# Tuning a minibinder against an ArsR-type helix-turn-helix protein

The starting design was a 92-residue minibinder with three helices, set against a mostly helical surface of its target, an HTH arsR-type domain-containing protein.

Target sequence: MENNSCIRQQADIEQIDRCKESVSELDESFDYLANGLSLVGNSVRLKILYLLFIEKRLCVCDLSDILGMNISAISQHLRKMKDRNLLETERDAQTIFYSLTAEYEKLLNPFFEILDKNKILETI

Starting binder: GEETEEERRRRRRRRLRFLALLLLLAGGVAFLSGPDDEEVGERHAEQMIRLAKSQAREARETGDDPEYERAMDQYAEFFEEALEKRRRRRAA

The predicted pose of the binder on its target:
Amino acid sequence: MENNSCIRQQADIEQIDRCKESVSELDESFDYLANGLSLVGNSVRLKILYLLFIEKRLCVCDLSDILGMNISAISQHLRKMKDRNLLETERDAQTIFYSLTAEYEKLLNPFFEILDKNKILETI
Amino acid sequence: GEETEEERRRRRRRRLRFLALLLLLAGGVAFLSGPDDEEVGERHAEQMIRLAKSQAREARETGDDPEYERAMDQYAEFFEEALEKRRRRRAA
């Protein structure tokens, strides 16, 4: 019971109740946005999405060579994004190519165009 | 070398625009990856439309970043089309 207890002189009950209400009112919004952020809040996955945006389709070997990562690591990211419908696959002969789904291509286009032209970096 | 007031206003505007861009991206991913019949997603898509249109209007009035204005118009259109498509599937 004890080793994680906090110490304060008195609880401000009114502050605590106000904060509970505020968090409760925003709970669905936090969950909604957190789900979106978890998919694209990874550097490797953002790089994969960008490469597929500019090259349209790539296989896992291409991504491994470009990013300097082993195939197993790339495949894990590809599977996660495919399971969430960011990516789709197409077999061309013996090769499986990954590409953005149409809806995600539309979503990512304005973002990557701004990023590609260094608009975001100008704020630094 | 001292930053002018106009330079300070321009930097703050760029930071706020970047935050709006990130919010629209996150909202879009959440909308597309969420269940088709979730009403909370539709409410947030409507909020994203309002945000994108407000940002496009402000960018048009300042006239300082036509690419940002176009991006905000594209996000408004994206959420409008995605919301309409979901509503058609529910009505079917």

The binder's first helix laid Phe18, Leu21, Leu25 and Val29 along a hydrophobic stretch of the target, from Ile120 past Phe111 to Leu39. Its second helix met target Glu28, Ser29 and Tyr32, and its third covered Leu107, Pro110 and Ile114, flanked by salt bridges.

All structures and binding outcomes here were computed, with no experiments behind them. Each step added mutations to the template, meaning the best design up to that point.

## The second and third helices

Introducing Asp65 to Gln and Ala71 to Asp into the binder greatly decreased its predicted affinity. Loop position 65 had no lasting target contact in either form. Ala71 had rested against target Ile114, and Asp placed a negative charge against that residue and Pro110, close to Glu113. Burying a carboxylate beside a like charge probably explained the loss.

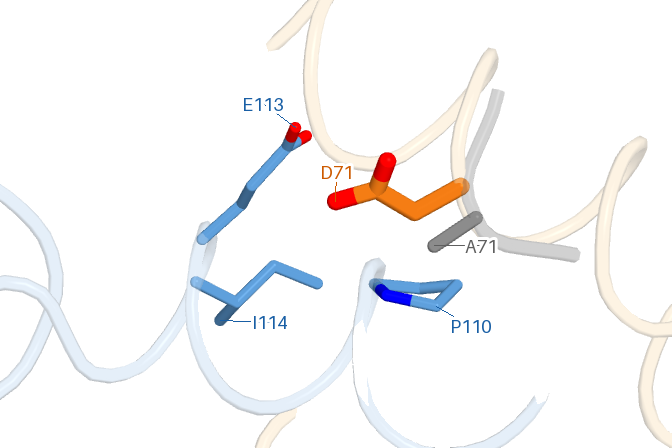
Binder Ala71 to Asp, with the old side chain in gray, the new one in orange, and target Pro110, Glu113 and Ile114 in blue. These views use one predicted model apiece and draw its polar contacts as dashes; only those that persist from model to model count as bonds in the text.

His44 to Phe and Gln47 to Arg left the modelled binder about as sticky as before. Phe44 gave up histidine's hydrogen bond to target Ser29 but reached Leu33, while position 47, previously idle, took over bonding to Ser29. The exchange may have been roughly even, and the starting design remained the template.

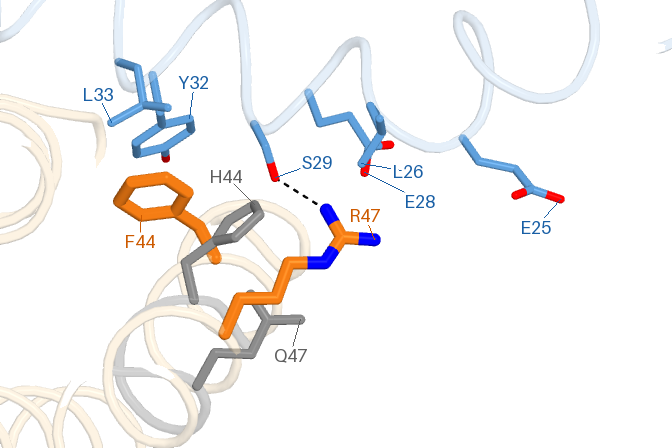
Binder His44 to Phe and Gln47 to Arg near target Glu28, Ser29, Tyr32 and Leu33.

Once Glu67 to Lys and Tyr75 to Pro were introduced, the predicted interaction weakened sharply. The charge reversal erased salt bridges to target Lys117 and Lys119. Proline lost tyrosine's contact with target Leu107, including a hydrogen bond to its backbone, and probably strained the third helix as well.

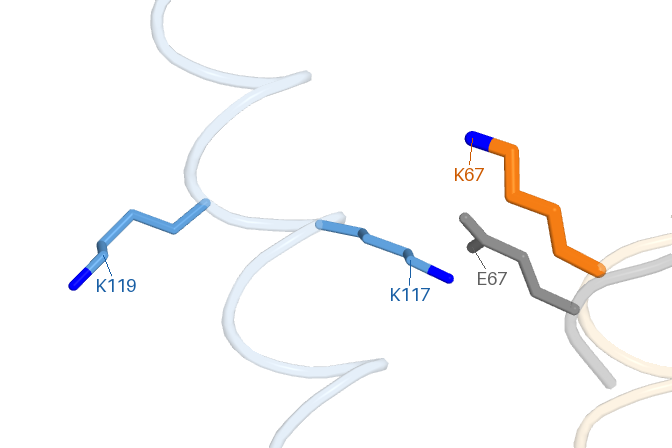
Binder Glu67 to Lys beside target Lys117 and Lys119.

## The target's tail and the interface rim

With Arg14 to Ala and Gln47 to Arg in place, the binder was predicted to outbind the template. Ala14 still lay against target Thr123, while Arg47 only grazed Ser29. Elsewhere, binder Arg15 met target Ile124, and binder Asp65 formed a hydrogen bond to Asn118. Trimming the long arginine may have let the target's tail settle against the binder, though neither mutation was tried alone. This design became the template.

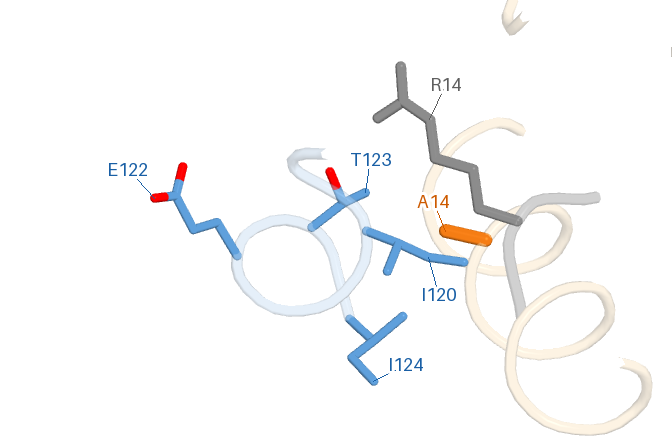
Binder Arg14 to Ala near target Ile120, Glu122, Thr123 and Ile124.

The variant carrying Gly34 to Met and Glu81 to Lys roughly paralleled the template in computed binding and was set aside. Met34, in a loop, found a new contact with target Tyr32, but binder His44 lost its own. On the third helix, Lys81 forfeited a salt bridge to target Lys106. Gains and losses may have cancelled.

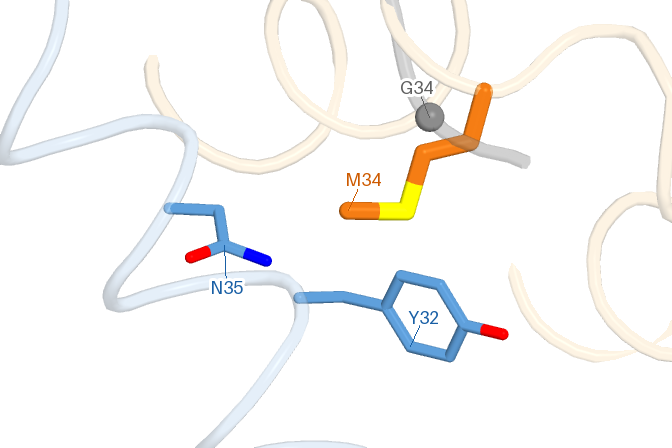
Binder Gly34 to Met beside target Tyr32 and Asn35.

Introducing Phe18 to Val and Glu81 to Gln left predicted affinity essentially unchanged, so the template stayed. Valine reached target Ile120, Leu121 and Ile124 just as the ring had, suggesting that a smaller hydrophobic group sufficed. The salt bridge to Lys106 again vanished without an obvious cost.

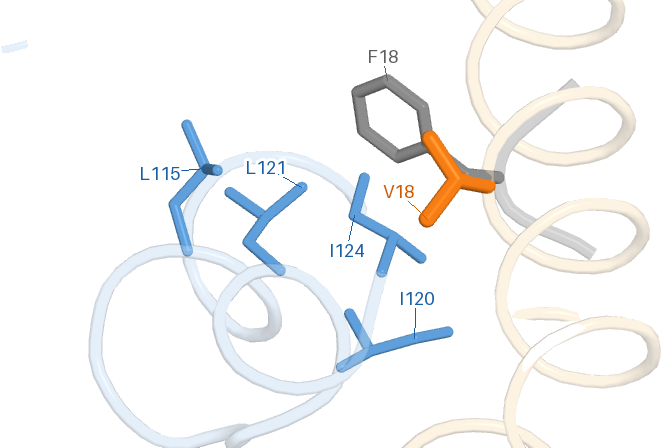
Binder Phe18 to Val among target Leu115, Ile120, Leu121 and Ile124.

## The hydrophobic stretch under the first and third helices

Arg17 to Tyr and Tyr75 to Trp rendered the modelled binder less sticky. Position 17 only skimmed target Ile120 either way. Trp75 kept the hydrogen bond to target Leu107 and reached Phe111, but binder Leu22 lost touch with Phe111, and Leu25 with Leu107. The larger ring may have crowded its neighbors.

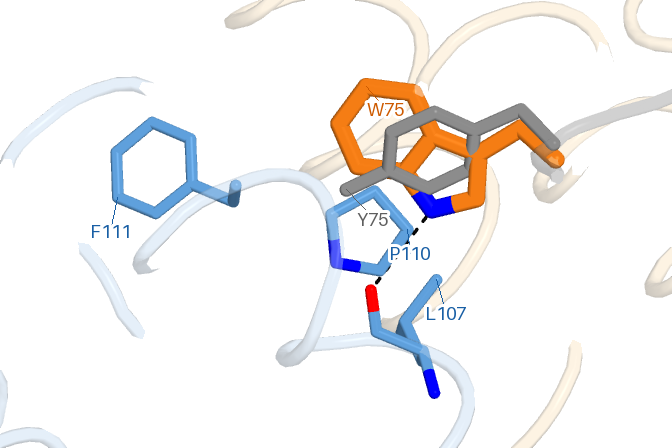
Binder Tyr75 to Trp with target Leu107, Pro110 and Phe111.

Once Ala71 to Ile and Tyr75 to Phe were introduced, the computed interaction weakened greatly. Ile71 added target Pro110 to alanine's contact with Ile114. Phe75 kept the ring's contacts but lacked the hydroxyl that had bonded to the Leu107 backbone. The missing bond, extra bulk at 71, or both could have been responsible.

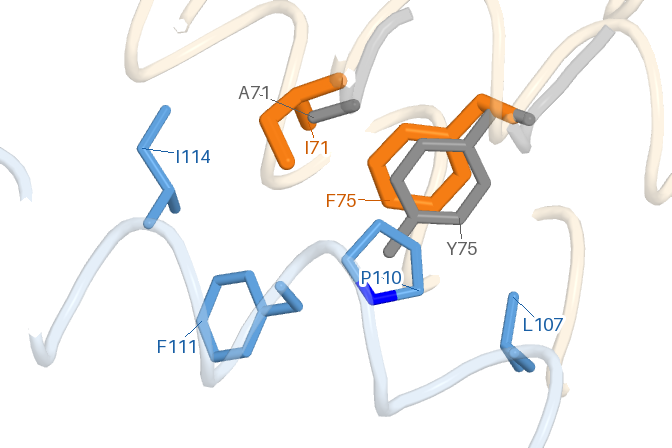
Binder Tyr75 to Phe and Ala71 to Ile with target Leu107, Pro110, Phe111 and Ile114.

With Gly28 to Ala and Phe78 to Met in place, the binder was predicted to fall far short of the template. Ala28 pressed on target Leu107, which glycine had only brushed, and binder Leu25 lost that contact. Met78 kept phenylalanine's partners, Lys106 and Leu107, and added Pro110. The new methyl may have acted as a wedge, but the contacts did not explain so large a drop.

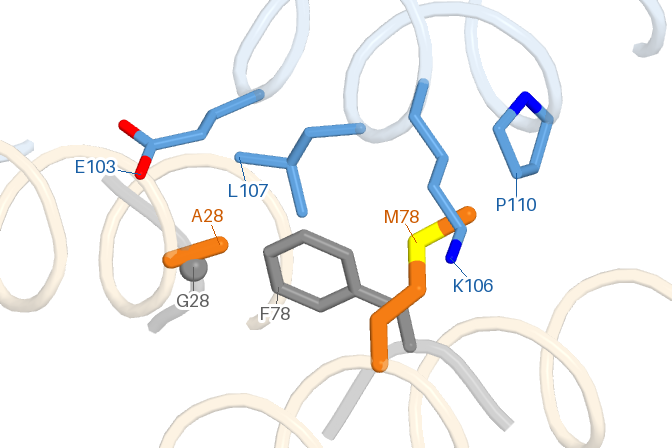
Binder Phe78 to Met and Gly28 to Ala near target Glu103, Lys106, Leu107 and Pro110.

The variant with Ala14 to Phe and Tyr68 to Leu underperformed the template in predicted binding. Leu68 made firmer contact with target Ile114, but Phe14 left Thr123, and the links from binder Arg15 to Ile124 and Asp65 to Asn118 disappeared. Like the earlier arginine, a bulky residue at 14 may have suited the tail less well than alanine.

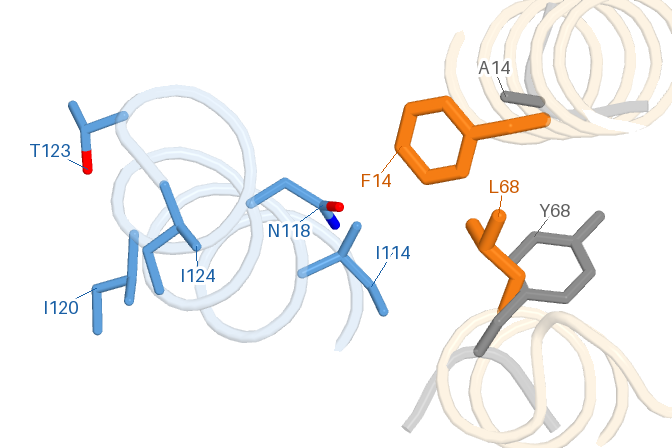
Binder Ala14 to Phe and Tyr68 to Leu near target Ile114, Asn118, Thr123 and Ile124.

Introducing Val29 to Trp and Tyr75 to Trp cut predicted affinity steeply. Val29 had nestled among target Gly36, Leu39, Val40 and Tyr104. Tryptophan stretched to Leu49 and Leu86 but lost Gly36 and a backbone hydrogen bond to Tyr104, while binder Ser33 let go of Arg84. Trp75 made the same contacts as in its earlier, milder loss, so overfilling position 29 probably added to the damage.

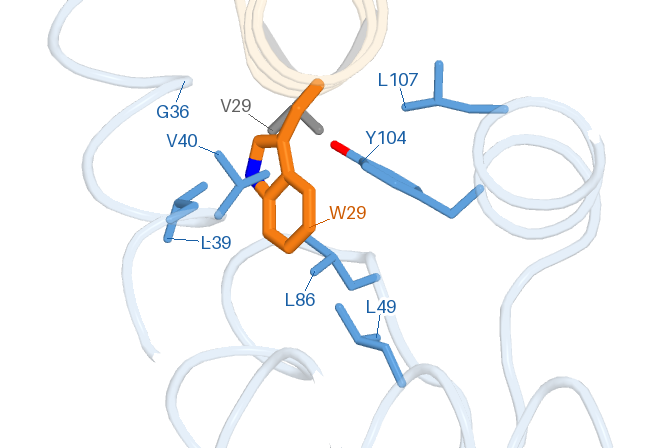
Binder Val29 to Trp among target Gly36, Leu39, Val40, Leu49, Leu86 and Tyr104.

Phe18 to Lys and Glu67 to Trp made the modelled binder less sticky. Trp67 leaned on target Lys117, as glutamate had. Lys18, however, abandoned Ile120, Leu121 and Ile124, and neighboring contacts with the tail went too. A charged side chain was probably a poor partner for this greasy patch.

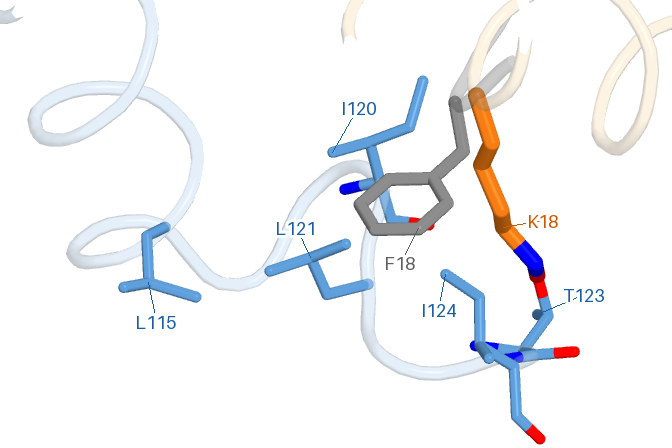
Binder Phe18 to Lys near target Ile120, Leu121, Thr123 and Ile124.

Once Arg11 to Tyr, Phe18 to Trp and Tyr75 to Asn were introduced, the predicted interaction weakened. Tyr11 settled onto target Thr123, and Trp18 extended its reach to Phe111, Ile114 and Leu115. The short Asn75 lost Leu107 entirely and scarcely reached Pro110, which may have outweighed those gains. The template still carried only Ala14 and Arg47 as changes.

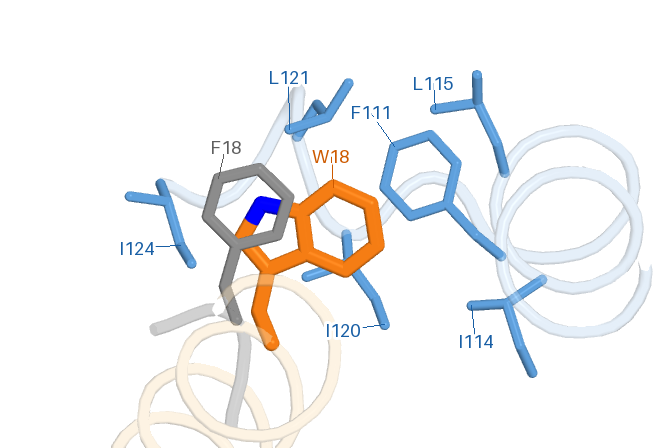
Binder Phe18 to Trp among target Phe111, Ile114, Leu115, Ile120, Leu121 and Ile124.

## Around target Arg84 and Tyr32

With Arg10 to Leu and Ser33 to Gln in place, the binder was expected to outbind the template. Position 10 stayed at the fringe of target Thr123. At the end of the first helix, Gln33 kept serine's hydrogen bond to target Arg84, added bonds to the Arg84 backbone and Tyr104, and lay against Leu39. Binder Val29 meanwhile traded its bond to Tyr104 for contact with Leu107. Glutamine's longer reach was a plausible, though unisolated, explanation, and both mutations entered the template.

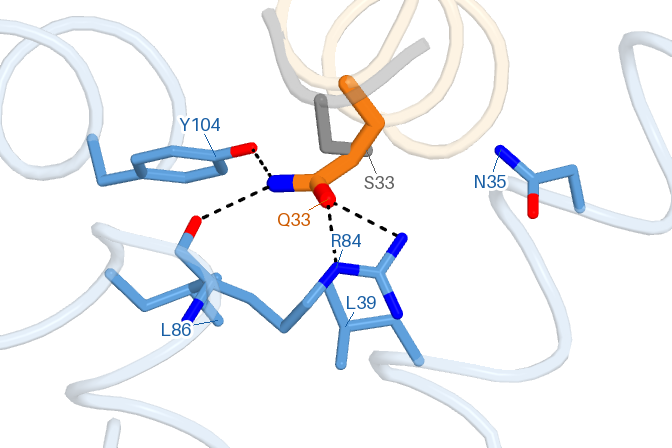
Binder Ser33 to Gln with target Asn35, Leu39, Arg84, Leu86 and Tyr104.

The variant with Val40 to Ala and Tyr75 to Phe trailed this template in computed binding and was dropped. Ala40, on the second helix, no longer reached target Glu28. Phe75 gained contact with Phe111 but again lacked the bond to the Leu107 backbone, another hint that the hydroxyl mattered.

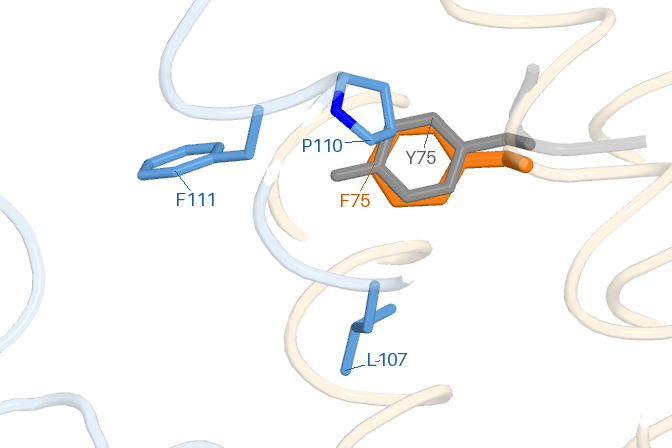
Binder Tyr75 to Phe beside target Leu107, Pro110 and Phe111.

Introducing Ala30 to Gly, His44 to Phe and Arg47 to Lys increased predicted affinity, and all three were kept. Gly30 eased away from target Tyr32, whose hydrogen bond to the binder backbone shifted from Phe31 to Gly41. Phe44 covered Ser29, Tyr32 and Leu33, where the template's histidine had met only Tyr32. Lys47 bonded to Ser29, while Arg47 had lacked a stable partner. Because Phe44 had brought no gain alongside Arg47, any benefit from it probably depended on its new companions.

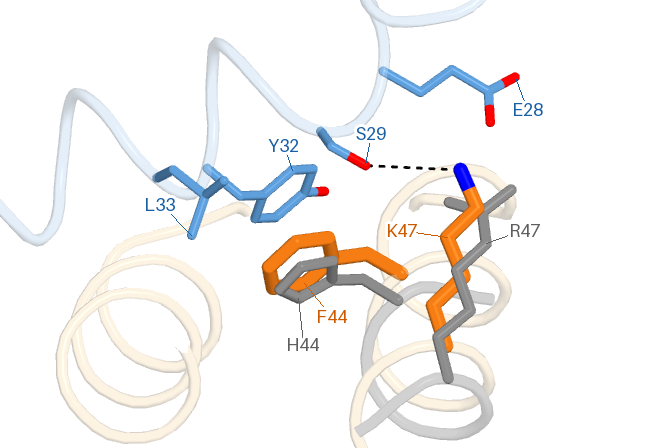
Binder His44 to Phe and Arg47 to Lys with target Glu28, Ser29, Tyr32 and Leu33.

## The whole interface

That design was the best overall, with a confidently modelled interface and far better predicted binding than the start. It carried Arg10 to Leu, Arg14 to Ala, Ala30 to Gly, Ser33 to Gln, His44 to Phe and Gln47 to Lys.

Final binder: GEETEEERRLRRRARLRFLALLLLLAGGVGFLQGPDDEEVGERFAEKMIRLAKSQAREARETGDDPEYERAMDQYAEFFEEALEKRRRRRAA

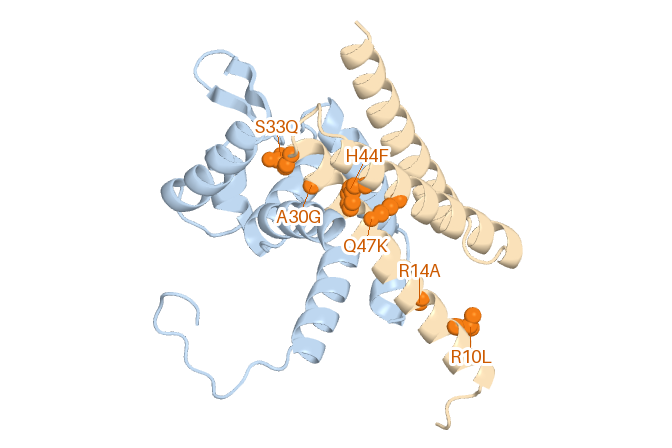
The final complex, with the target in pale blue, the binder in pale orange, and side chains that differ from the start as orange spheres.

Mutations always came in groups, so lessons about single positions remained inferences. The predictions favored a hydrophobic face on the binder's first helix, with leucines against target Phe111, a compact Val29 by Leu39 and Val40, and a small residue at 14 and Phe or Val at 18 for the tail. On the third helix they favored Ala71, Phe78 and especially Tyr75, whose ring covered target Leu107 and Pro110 while its hydroxyl bonded to the backbone. Every variant that replaced it fared worse.

Around that core, the predictions favored Gln33 reaching target Arg84 and Tyr104, and Gly30, Phe44 and Lys47 together near Ser29, Tyr32 and Leu33. They disfavored charge at binder positions 18 and 71, extra bulk at 28, 29, 71 and 75, proline within the third helix, and a positive residue at 67 facing the target's lysines.